A phenylalanine on a loop, followed closely by a valine and a proline, is the most distinctive residue of this site on the endolytic peptidoglycan transglycosylase RlpA from Acetobacteraceae. The binder is a helical minibinder of 76 residues. Every structure here is a prediction, and every statement about binding is inferred from those structures, not measured.

The target, possibly a single domain of the protein: MNQAAAAERKAATQQQPQRAQQAKPQRGKASYYAPKFNGRRMANGRPFNPNANNAAHKTLPLGTTAQVTNLQNGRTAEVKVEDRGPFVPGRVIDVSPRTAEQLGMKREGTVPVEVRPLQVPDRDERVAAR

The starting binder: QSDYQAIQGEEELFEGYDSGDIELTSEMLMEVAENHEEAAQNVLEEGGSPEVAERYRRFAARAMRLAKKVAAREAQ

At the outset, the binder's second helix lies along the target loop carrying Phe87, Val88 and Pro89, while its first helix reaches the target's Arg27, Lys58 and Thr59. Each candidate is made by mutating the running best, initially the starting binder, and is compared with it.

Q: What does methionine in place of Asn35, in the binder's second helix, do?

A: It is predicted to impair binding severely, and the starting binder remains the running best. Asn35 hydrogen-bonds to the backbone of the target's Phe87 and rests against Phe87 and Val88. With methionine, the complex cannot be modelled with confidence. A side chain without the amide cannot make that bond, which probably helps fix the helix against the loop.

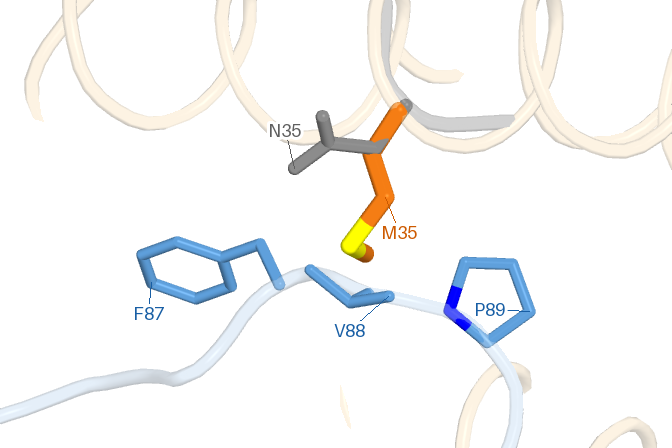
Methionine in place of Asn35, laid onto the earlier pose, with the old side chain gray, the new one orange and the target's Phe87, Val88 and Pro89 blue. In every panel, a dashed line is a polar contact in that particular model; the discussion ignores those that don't recur across predictions.

Q: How does glutamate in place of Gly9, in the first helix, fare?

A: Predicted affinity increases, and this candidate becomes the running best. Gly9 only grazes the target's Lys58 and Thr59. Glutamate reaches far enough to hydrogen-bond to the target's Gln26 and form a salt bridge with Lys58, so a nearly empty position now supplies a well-matched charge. Glutamate also generally suits a helix better than glycine.

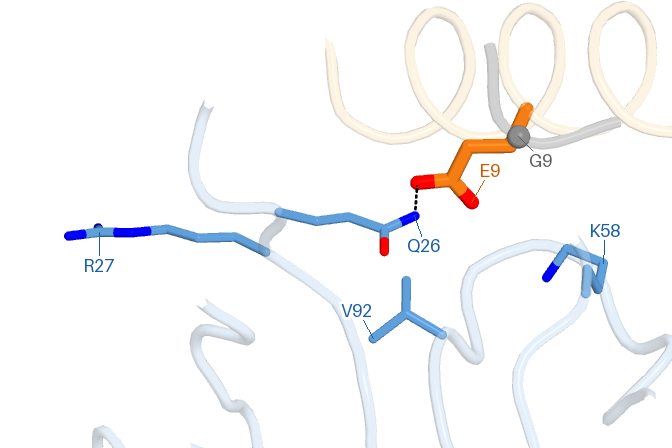
Glutamate in place of Gly9, with the target's Gln26, Arg27, Lys58 and Val92.

Q: What comes of leucine in place of Gly16, further along that helix?

A: The mutation is predicted to improve binding and is kept alongside Glu9. Gly16 has no lasting contact with the target, whereas leucine settles against the target's Thr59, and the binder's Glu12 now touches Thr59 too. The likely benefit is nonpolar cover for the threonine's methyl group, perhaps with a steadier helix.

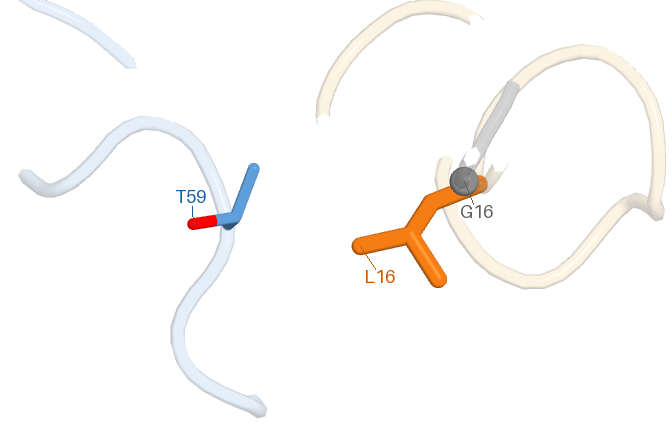
Leucine in place of Gly16, with the target's Thr59.

Q: What happens with tryptophan in place of Met28, in the second helix?

A: Predicted affinity decreases sharply, so Met28 stays. Methionine lies against the target's Arg84 and Phe87. Tryptophan keeps these contacts and adds the target's Ala43, but the binder's Glu9 loses its hydrogen bond to Gln26, and Glu12 comes away from Thr59. The rigid, bulky ring seems to gain local contact at the expense of the first helix's fit.

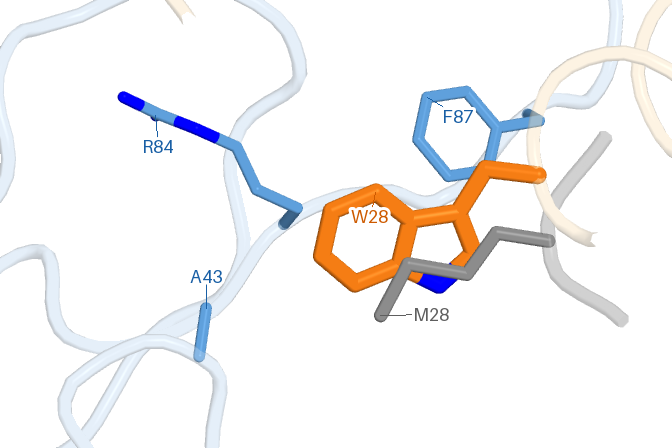
Tryptophan in place of Met28, with the target's Ala43, Arg84 and Phe87.

Q: What is the effect of threonine in place of Val32, also in the second helix?

A: It is predicted to impair binding and is dropped. Valine sits against the target's Phe87, which threonine hardly reaches. The two are similar in shape, but threonine swaps a methyl for a hydroxyl, probably a poorer partner for the aromatic ring.

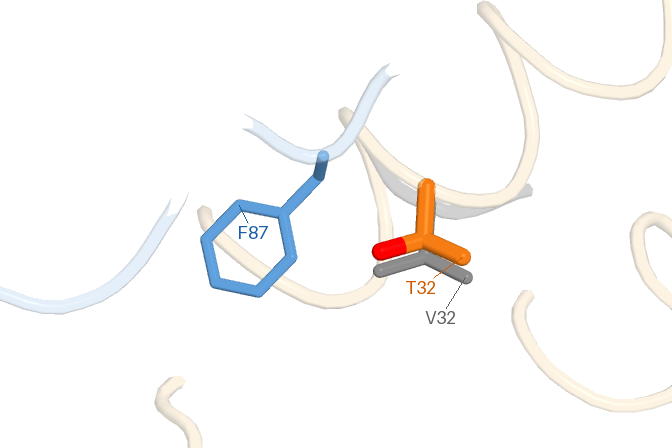
Threonine in place of Val32, with the target's Phe87.

Q: What about lysine in place of Leu13 together with alanine in place of Val32?

A: The pair brings a steep decrease in predicted affinity, and neither mutation is kept. Leu13, in the first helix, touches the target's Lys58, Thr59 and Phe87, while Val32 also meets Phe87. No reliable pose emerges for this candidate. Lysine would bring a like charge near Lys58 and alanine would cover less of the ring, but their effects cannot be separated.

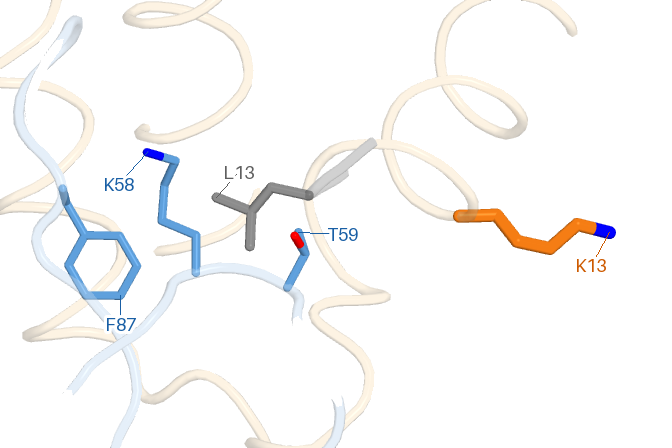
Lysine in place of Leu13, laid onto the earlier pose, with the target's Lys58, Thr59 and Phe87.

Q: How does the binder respond to alanine in place of Glu9?

A: Predicted affinity decreases, and Glu9 is retained. The hydrogen bond to the target's Gln26 and the salt bridge with Lys58 disappear, alanine merely brushes Lys58, and the pose shifts. Since alanine is an excellent helix former, glutamate's advantage over glycine probably owes much to its polar contacts.

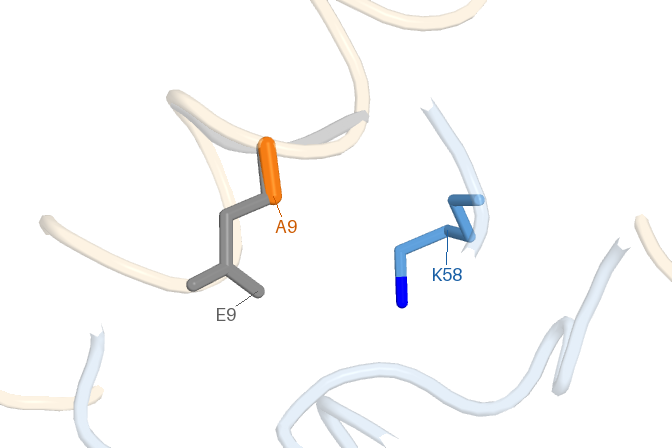
Alanine in place of Glu9, with the old binder laid onto the new pose and the target's Lys58 drawn.

Q: What does leucine in place of Val32 do?

A: It is predicted to impair binding greatly, so valine stays. Both residues contact the target's Phe87, and the contacts alone do not explain the loss. Taken with the threonine result, it suggests that this spot needs both nonpolar character and valine's compact shape.

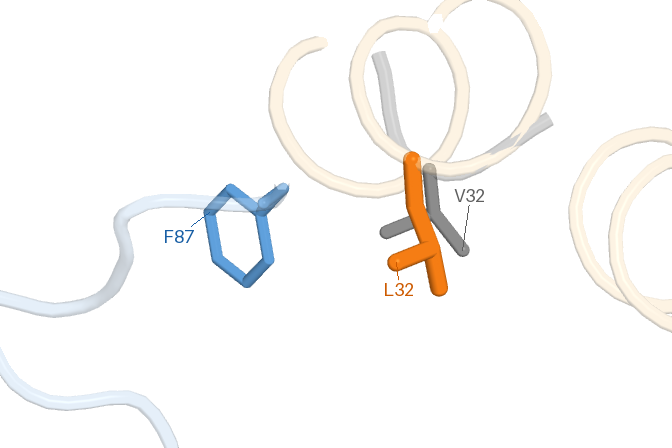
Leucine in place of Val32, with the target's Phe87.

Q: What follows from valine in place of Ala39, in the second helix?

A: A large decrease in predicted affinity follows, and the running best is unchanged. Alanine and valine both rest on the target's Pro89, so the contacts offer no clear reason. The branched side chain may crowd the proline or sit less comfortably in the helix.

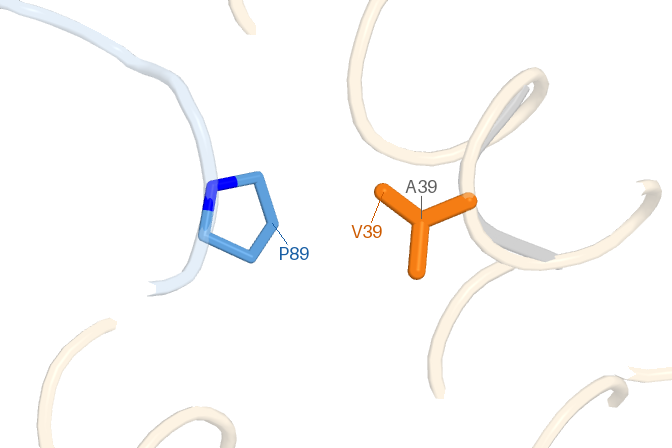
Valine in place of Ala39, with the old binder laid onto the new pose and the target's Pro89 drawn.

Q: How does glutamine in place of Tyr56, in the third helix, turn out?

A: This mutation is predicted to impair binding severely and is discarded. Tyr56 lies against the target's Pro89, and with glutamine the binder has no dependable placement. Aromatic rings pair well with proline, and a flexible amide probably cannot provide the same surface.

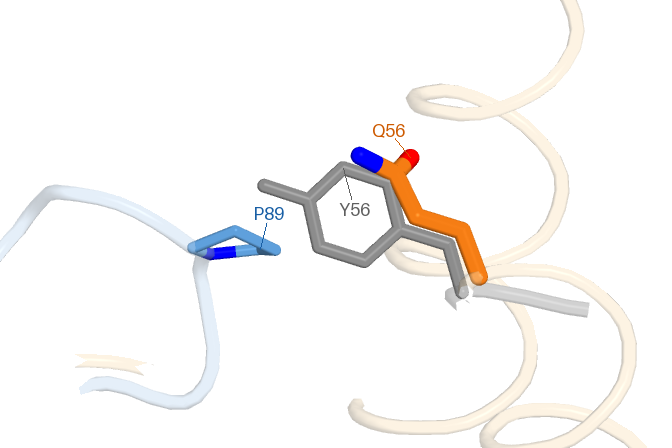
Glutamine in place of Tyr56, laid onto the earlier pose, with the target's Pro89.

Q: What is the result of methionine in place of Ile22, in the loop between the first two helices?

A: Predicted affinity decreases steeply, and Ile22 remains. In the running best it touches the target's Arg84, as methionine also does. However, the binder's Met28 loses contact with Arg84 and Glu31 with Phe87. The stiffer, branched isoleucine may help position the start of the second helix.

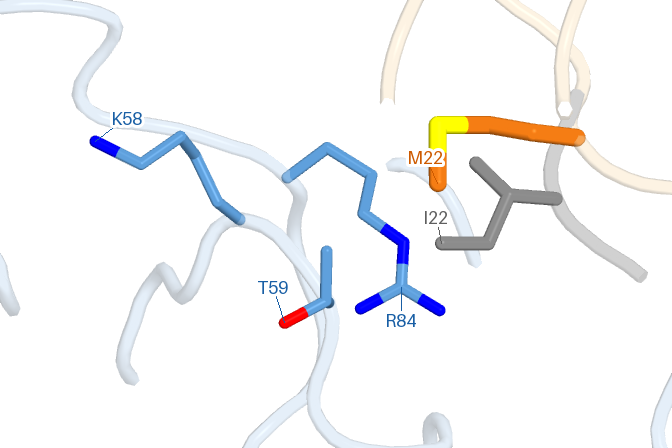
Methionine in place of Ile22, with the target's Lys58, Thr59 and Arg84.

Q: What happens with histidine in place of Leu13?

A: The candidate is set aside, with a large decrease in predicted affinity. Histidine still meets the target's Lys58 and Thr59 but misses Phe87, and the pose shifts. The binder's Glu10 moves from Lys58 to Pro89, Ala6 leaves Pro89, and Glu9 loses its hydrogen bond to Gln26. A nonpolar side chain spanning both target loops appears to keep the first helix aligned.

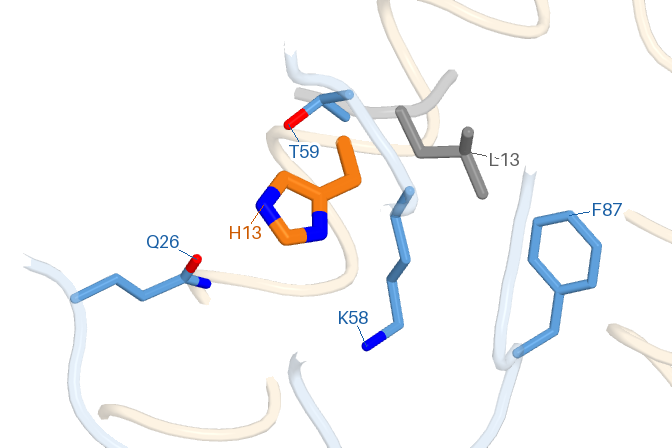
Histidine in place of Leu13, with the target's Gln26, Lys58, Thr59 and Phe87.

Q: What about histidine in place of Gln5, early in the first helix?

A: It is predicted to impair binding substantially, so Gln5 stays. Glutamine hydrogen-bonds to the backbone of the target's Arg27, in a strand, while histidine makes no persistent contact. The ring can form hydrogen bonds too, but presumably lacks the reach or geometry for this one.

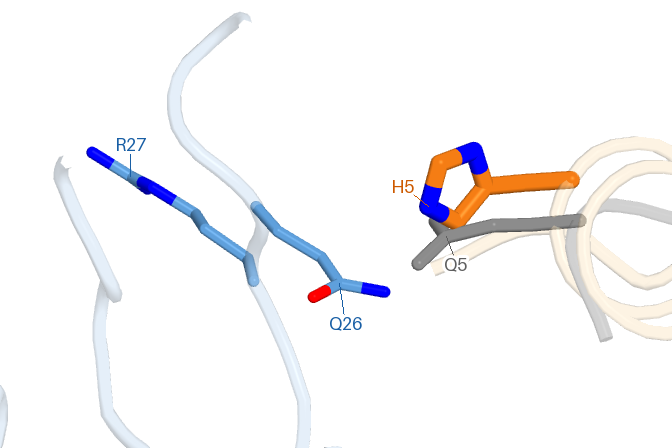
Histidine in place of Gln5, with the target's Gln26 and Arg27.

Q: How does serine in place of Glu12, in the same helix, compare?

A: Predicted affinity decreases, and the mutation is not adopted. Glu12 leans on the target's Thr59, a contact that serine does not hold. Glutamate makes no salt bridge with the target here, so its length, and perhaps its greater liking for helices, may be what counts.

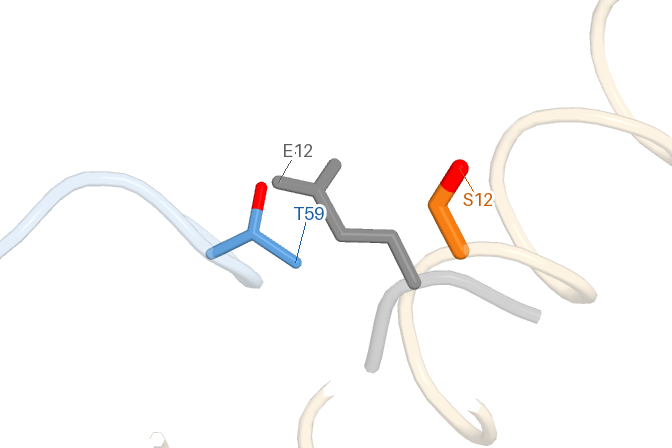
Serine in place of Glu12, with the target's Thr59.

Q: What comes of threonine in place of Glu10 together with glutamine in place of Glu31?

A: Together they are predicted to improve binding, and both enter the running best. In the first helix, Glu10 touches the target's Lys58 and forms a salt bridge with it, whereas threonine has no stable target contact. In the second, glutamine lies against the target's Phe87 as Glu31 does. These contacts do not account for the gain. A neutral amide may suit the ring better, and Glu9 may be partner enough for Lys58, but neither mutation can be credited alone.

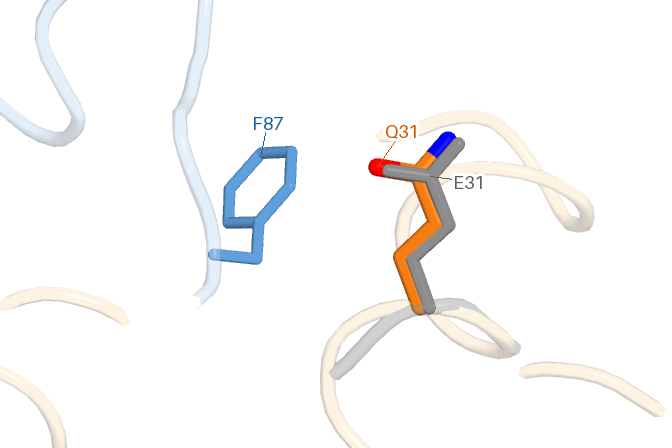
Glutamine in place of Glu31, with the old binder laid onto the new pose and the target's Phe87 drawn.

Q: What does leucine in place of His36, in the second helix, do?

A: Predicted affinity decreases sharply, and His36 is kept. Histidine rests against the target's Pro89, but leucine scarcely touches it, the pose shifts, and the binder's Tyr56 loses the proline too. The flat ring seems to help seat Pro89 in a way that a branched aliphatic side chain does not.

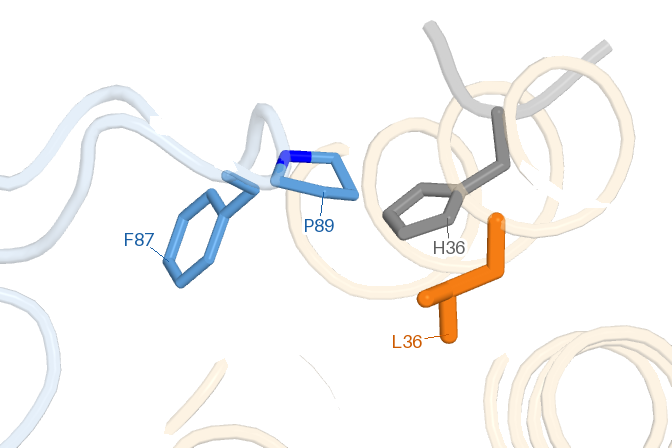
Leucine in place of His36, with the target's Phe87 and Pro89.

Q: How does glutamate in place of Asn42, further along the second helix, fare?

A: Predicted affinity is essentially unchanged, and the running best keeps Asn42. Neither residue holds a contact with the target, so the added charge probably has little to act on.

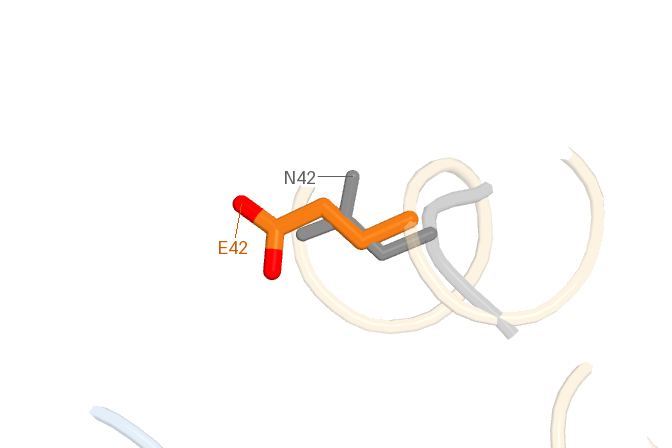
Glutamate in place of Asn42, with no target residue close enough to be drawn.

Q: What happens with glutamate in place of both Arg58 and Ala72, in the binder's third helix?

A: The pair leaves predicted affinity about level and is not carried forward. Neither position engages the target steadily before or after, which likely explains why even a charge reversal is tolerated.

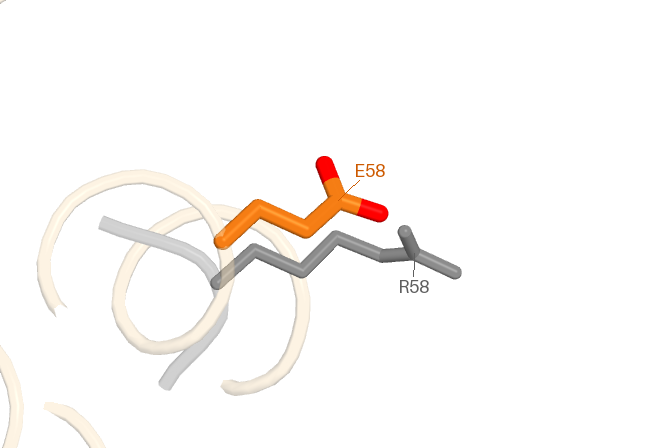
Glutamate in place of the binder's Arg58, with no target residue close enough to be drawn.

The best design overall has glutamate in place of Gly9, threonine in place of Glu10, leucine in place of Gly16 and glutamine in place of Glu31. Its predicted affinity is far higher than the starting binder's, and its interface is modelled with confidence.

The final binder: QSDYQAIQETEELFELYDSGDIELTSEMLMQVAENHEEAAQNVLEEGGSPEVAERYRRFAARAMRLAKKVAAREAQ

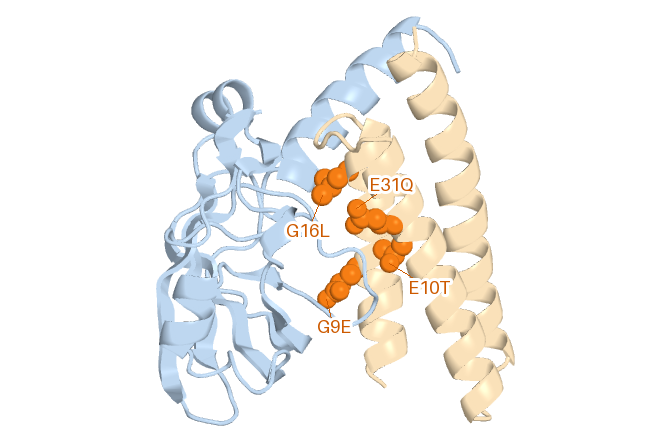
The whole final complex, with the target pale blue, the binder pale orange and the side chains that differ from the start as orange spheres.

The predictions favor a close, largely nonpolar fit around the target's Phe87, supplied by the binder's Leu13, Leu24, Met28, Gln31 and Val32, with the amide of Asn35 bonding to the loop's backbone. For the target's Pro89, they favor the flat rings of the binder's His36 and Tyr56 and a small side chain at Ala39, with Ala6 also in contact.

Along the first helix, they favor glutamine at position 5 for the backbone of the target's Arg27, glutamate at 9 for Gln26 and Lys58, and side chains long enough to reach Thr59, such as Glu12 and Leu16. In the loop that follows, they prefer isoleucine to methionine at 22.

They disfavor extra bulk at binder positions 28, 32 and 39, polar replacements for Leu13 or Val32, loss of the rings beside the proline, and removal of the side chains that bond to the target's backbone. Added negative charge away from the interface brings no predicted benefit.